# Shaping a minibinder against a bacterial pterin dehydratase

This site asks a binder to cover exposed hydrophobic side chains while also accommodating the charged and polar groups beside them. The target is a putative pterin-4-alpha-carbinolamine dehydratase from Bradyrhizobium sp. One of its helices displays phenylalanine, methionine and leucine, bordered by acidic residues, a histidine and a tryptophan. The binder is a helical miniprotein of 94 residues.

Target sequence: MVERLSAEARTDALRKLSGWSELDGRDAISRSFTFRDFNEAFGFMTRVALVAEKRDHHPEWRNVYRTVDVVLSTHDAGGVTLLDVELAEAMDAIAASMA

Starting binder sequence: GFSEEEKEKIVEDFIKYLEEKSEELKRLVKEAKEGKYPHLSEKEKKRLKEFYEKFDLLYQSAKKYVTQDEMTAEEILVQWPLMKELFEKIKGNV

Predicted starting complex, target first:
């Protein structure tokens, strides 16, 4: 089981995660992705879903048309872990490959 | 490219595929909860349910936003194999 990051480690990780922020009042990180159209938003979600299934670690997310709002946290750890940081990196890479 | 009739058929078939697979996953989750797969741990049953929820979210989004011009036939043909891969990963674990 991966351990919850210290506040210091979480802050260090976020320096490298351009576009992600801490949620107010919760040990979680969030980012909103807005795509050119629904085709790209759907393609992004599909590709992320495949990564999430392979890693057995899944985002809290919602989709409204071309926007995907994401929250990452590890429930069993009570907050952000390395799994969340690594999934955030994967999501950023997938979104970048579509631009 | 595709004629308008071909595009409409591709869209219709894709949504039907997603619906059928989402319903199949729903049945698998229900059957697992009822104890029909005794080889699955509680963790594995929870994972199956979470995956069904993610798949169904994709289906509901596509159903809501895929109209005549919101998702092109060309893009559907790119996405369809990915959706099949996603479904097969879940089913292979049951």
């Amino acid at each position: 089981m991966v351990e919850r990051l210290s506040a210091e480690a979480r802050t260090d990780a976020l320096r490298k995660l351009s576009g992600w922020s801490e949620l107010d009042g919760r040990d979680a990180i969030s980012r909103s992705f807005t795509f050119r159209d629904f085709n790209e938003a759907f393609g992004f979600m599909t590709r992320v879903a495949l990564v999430a299934e392979k890693r057995d670690h899944h985002p809290e997310w919602r989709n409204v048309y071309r926007t995907v709002d994401v929250v990452l946290s590890t429930h069993d750890a009570g907050g952000v872990t390395l799994l969340d940081v690594e999934l955030a990196e994967a999501m950023d890479a997938i979104a970048a490959s579509m631009a | 490219g595709f004629s308008e009739e071909e595009k409409e058929k591709i869209v219709e078939d894709f949504i039907k595929y997603l619906e059928e697979k989402s319903e199949e996953l729903k049945r698998l989750v229900k059957e697992a909860k009822e104890g029909k797969y005794p080889h699955l741990s509680e963790k594995e049953k929870k994972r199956l349910k979470e995956f069904y929820e993610k798949f169904d979210l994709l289906y509901q989004s596509a159903k809501k936003y895929v109209t005549q011009d919101e998702m092109t036939a060309e893009e559907i043909l790119v996405q369809w194999p990915l959706m099949k891969e996603l479904f097969e990963k879940i089913k292979g674990n049951v």

All structures and mutation effects described here come from computation, and none from experiment. Each variant is made from the incumbent, the best design so far, and is compared with it.

## The patch around the target's Phe42

The first variant carries Q79R, in the binder's helix 3, and is predicted to bind far worse. In the starting design, Gln79 rests against the target's Phe42. With arginine there, the binder cannot be placed reliably, so there are no new contacts to inspect. A plausible inference is that a long, charged side chain is costly to bury beside this hydrophobic patch.

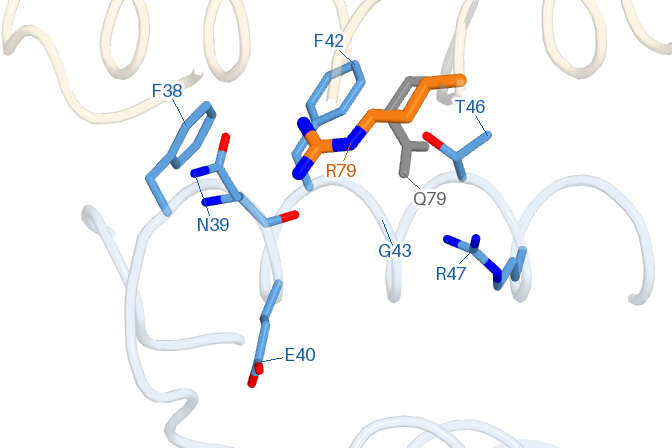
Q79R is overlaid on the incumbent's pose near the target's Phe42, Gly43 and Thr46, with the old side chain in gray, the new one in orange and target residues in blue. Throughout, dashed lines are the polar contacts of just the one model drawn; the text counts only contacts that most of the models share.

Pairing D13E with Q79K is predicted to be strongly deleterious. The binder's Asp13, in helix 1, has no consistent contact with the target, and the variant has no dependable binding mode. Neither mutation is tested alone, but suspicion falls on Lys79, which again brings a positive charge toward the target's Phe42.

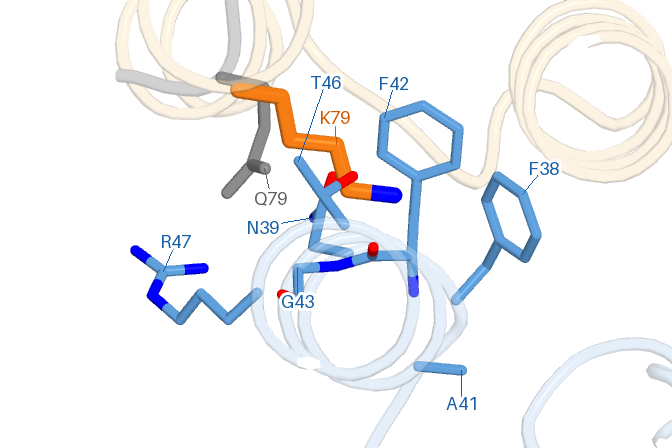
Q79K is superimposed on the incumbent's pose beside the target's Phe42, Gly43 and Thr46.

With L57F and L58V in helix 2, the modelled interface deteriorates sharply. The binder's Leu57 only grazes the target's Met45 and Trp61, whereas Leu58 packs against its Phe42 and Met45. Valine is shorter than leucine and less suited to a helix, and phenylalanine adds bulk. Either could be responsible, and the variant's placement is too uncertain to tell.

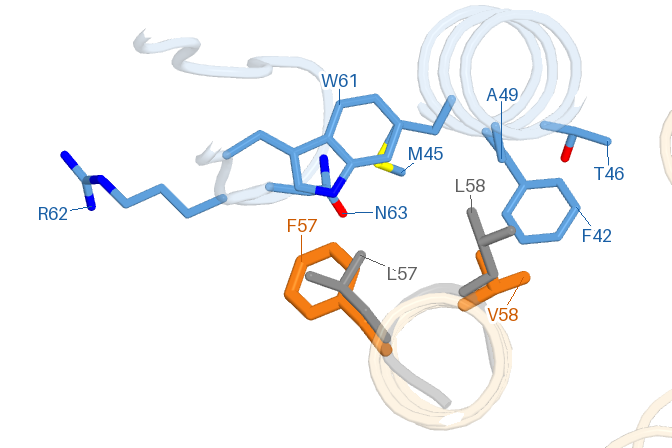
L57F and L58V are laid onto the incumbent's pose near the target's Phe42, Met45 and Trp61.

The variant combining M71Y and E75Y is predicted to bind much worse. In the incumbent, the loop residue Met71 lies against the target's Phe38 and Phe42, while Glu75 in helix 3 meets its Asn39. No trustworthy complex emerges for the variant. Rigid tyrosine rings may fit poorly where flexible side chains can adapt.

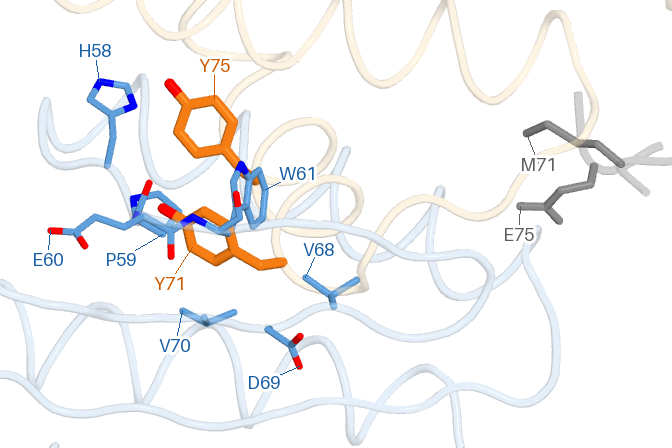
M71Y and E75Y are overlaid on the incumbent's pose, with target residues including His58, Pro59 and Trp61 drawn.

F14V, in helix 1, is predicted to be highly deleterious. The binder's Phe14 touches the target's Phe42, and with valine the binding geometry becomes uncertain. The large ring probably completes the hydrophobic enclosure of Phe42, and it may also support the binder's own fold. The starting design remains the incumbent.

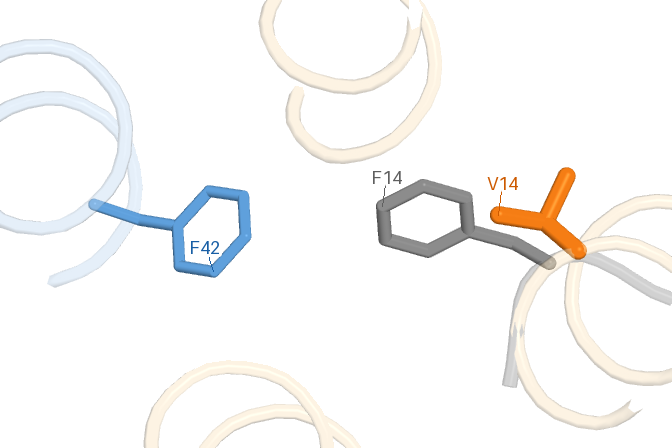
F14V is superimposed on the incumbent's pose next to the target's Phe42.

## From the target's Trp61 across its helix face

When E50R and L57Q enter helix 2 together, the modelled interface improves greatly. Gln57 replaces leucine's glancing contacts with a hydrogen bond to the target's Trp61. Glu50 only brushes the target's His58, and Arg50 lightly touches both His58 and Asp56. The binder's Lys54 also gains packing against that histidine.

Reversing the charge at position 50 plausibly suits this acidic edge, while glutamine offers a polar partner to the tryptophan. This comparison cannot divide the credit, and both mutations pass into the new incumbent.

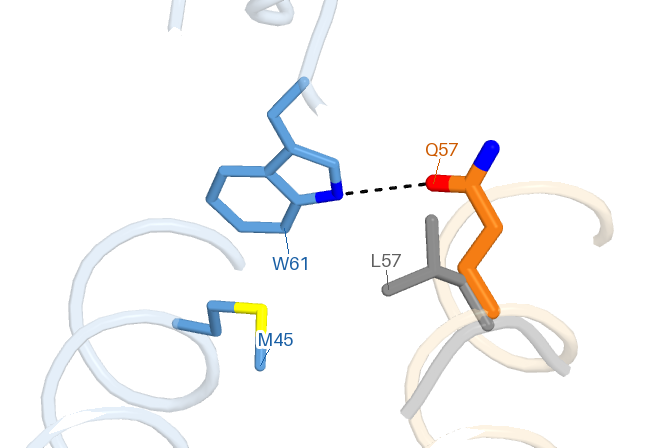
L57Q is shown with the target's Met45 and Trp61.

L58Q with A62G is predicted to bind far worse. The binder's Leu58 and Ala62 both cover the target's Phe42, and Leu58 also reaches its Met45. The variant has no well-defined docking position. Glutamine puts an amide into a nonpolar contact, and glycine removes a methyl group and tends to loosen helices, so both may contribute.

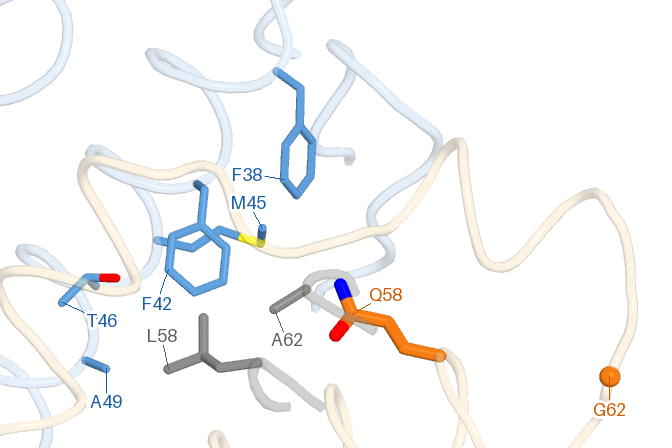
L58Q and A62G are laid onto the incumbent's pose near the target's Phe38, Phe42 and Met45.

The combination of K54M and Q79L is predicted to be beneficial. In helix 2, Lys54 contacts the target's His58, Pro59 and Trp61 and hydrogen-bonds to the Pro59 backbone. Met54 gives up Pro59 but reaches the target's Ala49 and Ala52. In helix 3, Leu79 keeps the contact with the target's Phe42 and adds Gly43, losing the hydrogen bond that Gln79 makes to Thr46 in the incumbent.

Both mutations trade polar interactions for nonpolar packing, which appears to suit this helix face, although their separate effects are unknown. Both are carried forward.

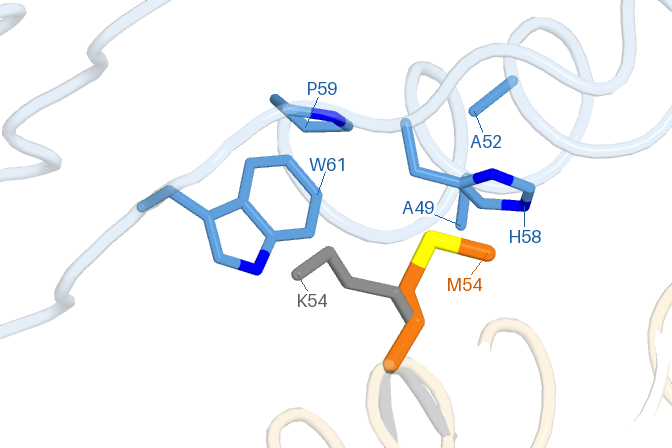
K54M is shown among the target's Ala49, Ala52, His58, Pro59 and Trp61.

E70K together with L79F is predicted to be neutral. In the binder's loop, Lys70 still leans on the target's Tyr65 but lacks glutamate's hydrogen bond. Phe79 retains leucine's contacts and adds the target's Asn39. Elsewhere, the binder loses the contacts of Phe14 with Phe42 and Met71 with Asn39, as well as a salt bridge that Arg50 now makes to the target's Asp56. Gains and losses may cancel, and the incumbent stays.

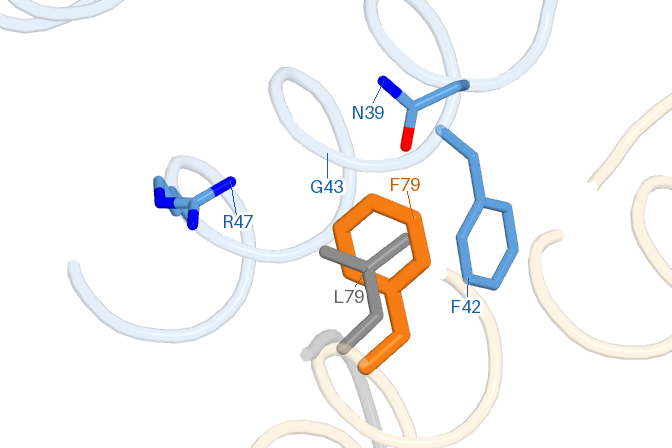
L79F is shown beside the target's Asn39, Phe42, Gly43 and Arg47.

## The acidic edge at the target's Glu53 and Asp56

With K46E and R47H in helix 2, the modelled interface deteriorates. Binder position 46 makes no lasting target contact in either form. Arg47 forms salt bridges with the target's Glu53 and Asp56, whereas His47 keeps only packing and a hydrogen bond with Asp56. The binder's Arg50 salt bridge and Gln57 hydrogen bond also disappear, despite some added packing nearby. Both mutations make the binder less positive beside an acidic surface, a likely reason for the decline.

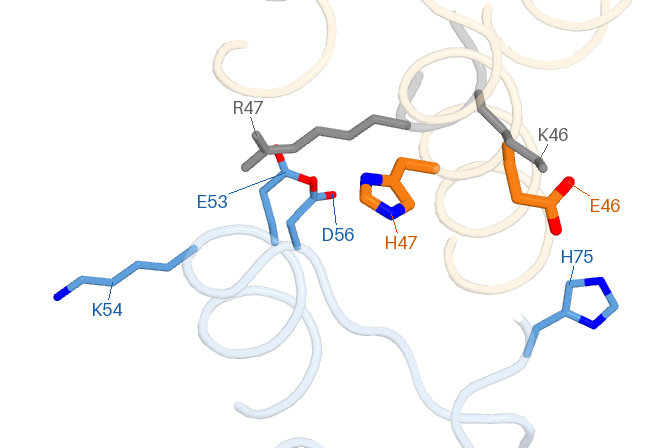
K46E and R47H are shown near the target's Glu53, Lys54 and Asp56.

The single mutation F51S, also in helix 2, is predicted to bind better. Phe51 presses a nonpolar ring against the target's Glu53, while Ser51 hydrogen-bonds to both Glu53 and His58. The binder's Ile90 gains contact with Glu53 too. A small hydroxyl-bearing side chain seems to satisfy these polar groups better than the ring does, and this variant becomes the incumbent.

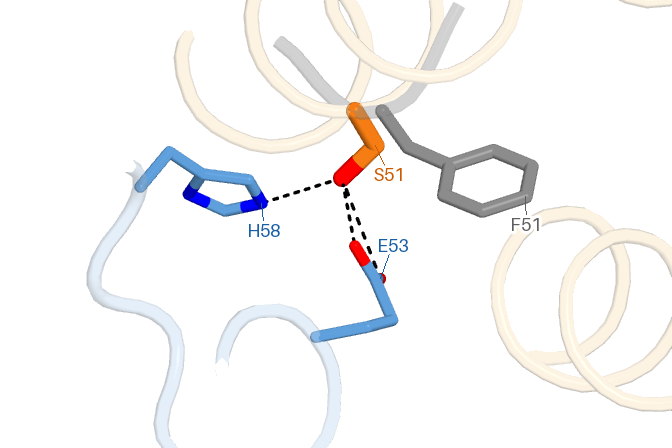
F51S is shown with the target's Glu53 and His58.

## Around the rim of the site

Y65I plus M83Y leaves the modelled interface about as good as before. The binder's Tyr65 packs against the target's Phe38, Val64 and Tyr65 and hydrogen-bonds to the backbone of that tyrosine. Ile65 loses the bond and the Val64 contact. In helix 3, Tyr83 keeps methionine's contact with the target's Thr46, hydrogen-bonds to it and reaches Phe42. One change may offset the other, and neither is kept.

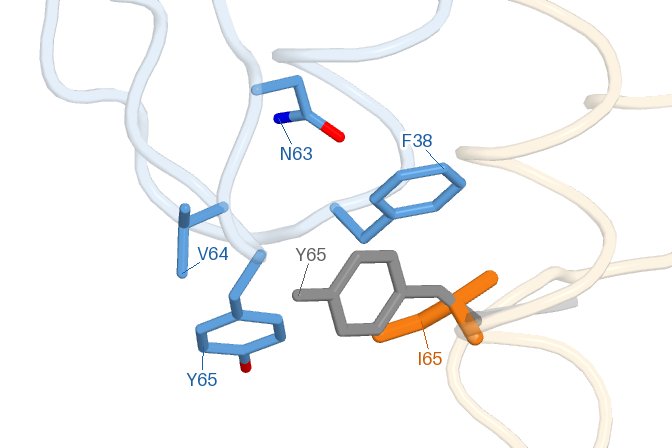
Y65I is shown against the target's Phe38, Asn63, Val64 and Tyr65.

For S61A with L82F, the predicted effect is neutral. Ala61 in helix 2 stays against the target's Phe38 but loses serine's hydrogen bond to Asn63. Phe82 in helix 3 meets the same target residues as leucine: Thr46, Arg47 and Leu50. The larger ring finds no new partner, which may explain why the incumbent holds.

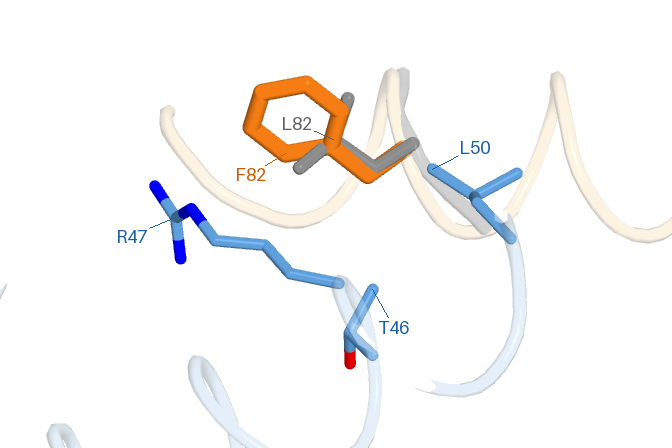
L82F is shown with the target's Thr46, Arg47 and Leu50.

A variant bearing A62I and Y65F is predicted to bind about as well as the incumbent. Ile62 extends alanine's coverage from the target's Phe42 to Phe38, and Phe65 preserves tyrosine's packing without its hydrogen bond. In the binder's loop, Asp69 takes over from Glu70 against the target's Tyr65 and bonds to the Phe38 backbone, but comes close to the target's like-charged Asp37. These exchanges appear to balance, and the pair is not adopted.

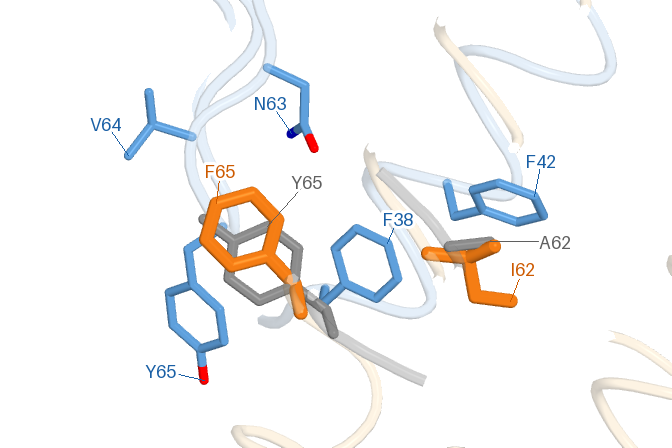
A62I and Y65F are shown near the target's Phe38, Phe42, Val64 and Tyr65.

K89L and N93L, toward the end of helix 3, are predicted to be neutral together. Lys89 touches the target's Leu50, whereas Leu89 lies against its Glu53 and Lys54. Leu93 loses asparagine's hydrogen bond to Glu53 and scarcely reaches it, while the binder's Glu85 gains a salt bridge to the target's Lys54. Extra hydrophobicity seems to offer little along this charged rim.

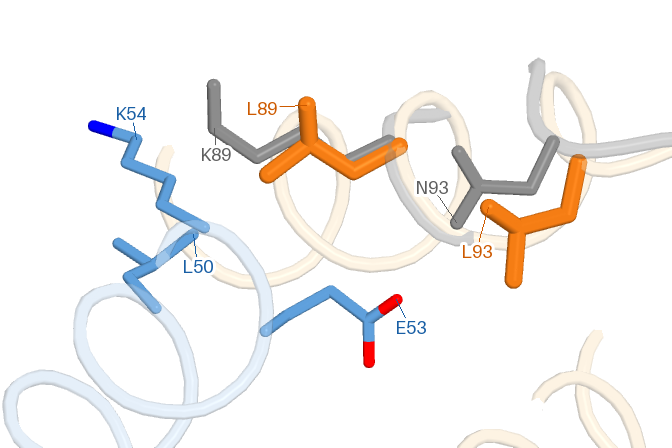
K89L and N93L are shown beside the target's Leu50, Glu53 and Lys54.

Combining E70A with K89L makes no appreciable difference to predicted binding. Ala70 gives up glutamate's contacts with the target's Phe38 and Tyr65, and its backbone instead hydrogen-bonds to the backbone of Asn39. Leu89 shifts as before, again accompanied by the Glu85 salt bridge. The loop apparently has more than one comparable way to meet the target.

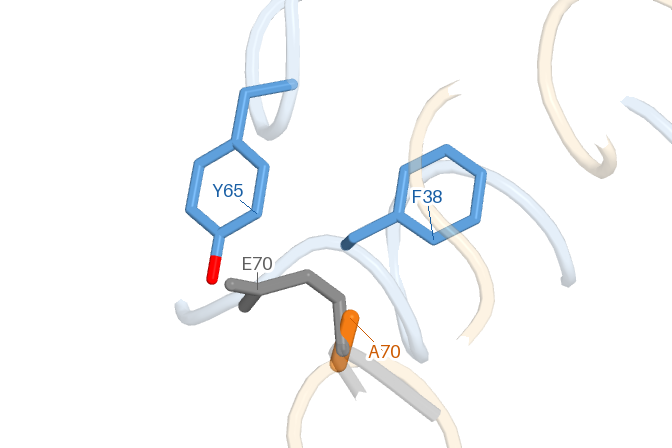
E70A is shown with the target's Phe38 and Tyr65.

On its own, Q57V is predicted to be neutral. Val57 replaces the hydrogen bond to the target's Trp61 with packing, and the binder's Ser61 gains packing against Asn63. The glutamine's bond therefore looks dispensable in this background. That hints that E50R matters in the earlier gain from E50R and L57Q, though no variant isolates it.

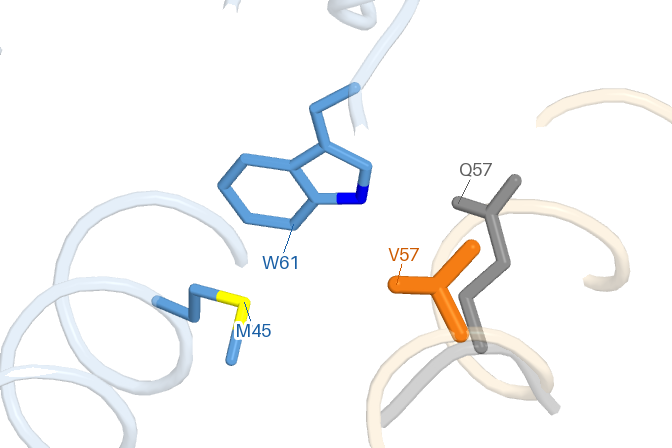
Q57V is shown next to the target's Met45 and Trp61.

With E75Q and K89L, the modelled interface neither improves nor deteriorates appreciably. Gln75 touches the target's Asn39 just as glutamate does, suggesting that this contact needs no charge. Leu89 again moves from the target's Leu50 to Glu53 and Lys54, and the binder's Glu85 gains its salt bridge. None of the pairings containing K89L displaces the incumbent.

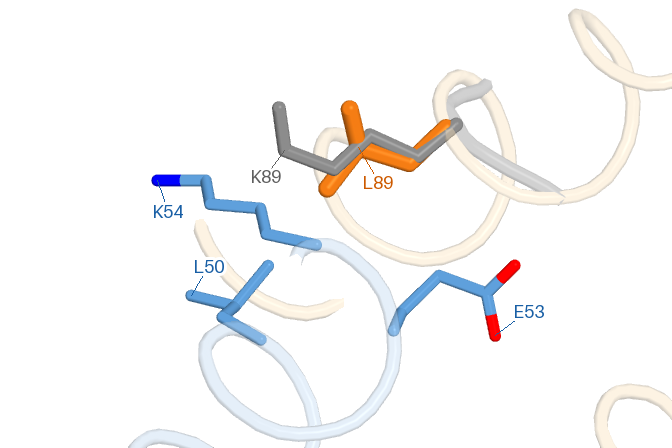
K89L is shown near the target's Leu50, Glu53 and Lys54.

## The interface as a whole

The best design overall carries E50R, F51S, K54M, L57Q and Q79L, and is predicted to bind far better than the start, with a confidently modelled interface.

Final binder sequence: GFSEEEKEKIVEDFIKYLEEKSEELKRLVKEAKEGKYPHLSEKEKKRLKRSYEMFDQLYQSAKKYVTQDEMTAEEILVLWPLMKELFEKIKGNV

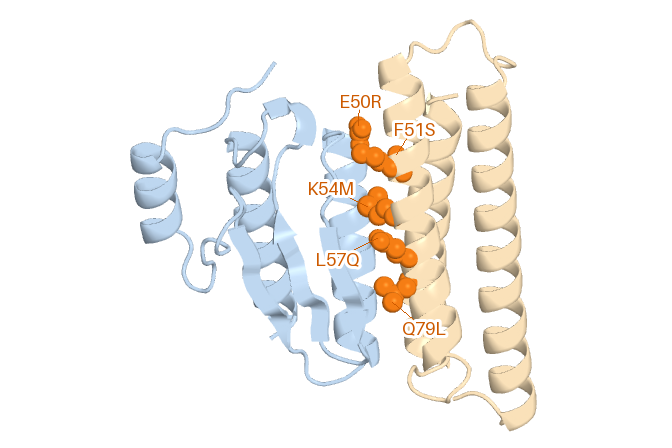
The final complex is shown with the target in pale blue, the binder in pale orange and the side chains that differ from the start as orange spheres.

The predictions favor a nonpolar centre around the target's Phe42, built from the binder's Phe14, Leu58, Ala62, Met71 and Leu79, with Met54 extending the cover to the target's Ala49 and Ala52. At the edge formed by the target's Glu53, Asp56 and His58, they favor arginines at binder positions 47 and 50 and a small hydrogen-bonding residue at 51. Position 57 accepts glutamine or valine. Positions 61, 65, 70, 82, 83, 89 and 93 tolerate the paired substitutions tried, without net gain.

The predictions argue against shrinking Phe14 or placing a positive charge at position 79. On the less direct evidence of paired mutations, they also disfavor a shorter or polar residue at 58, glycine at 62, tyrosines at 71 and 75, and the loss of positive charge facing the acidic edge.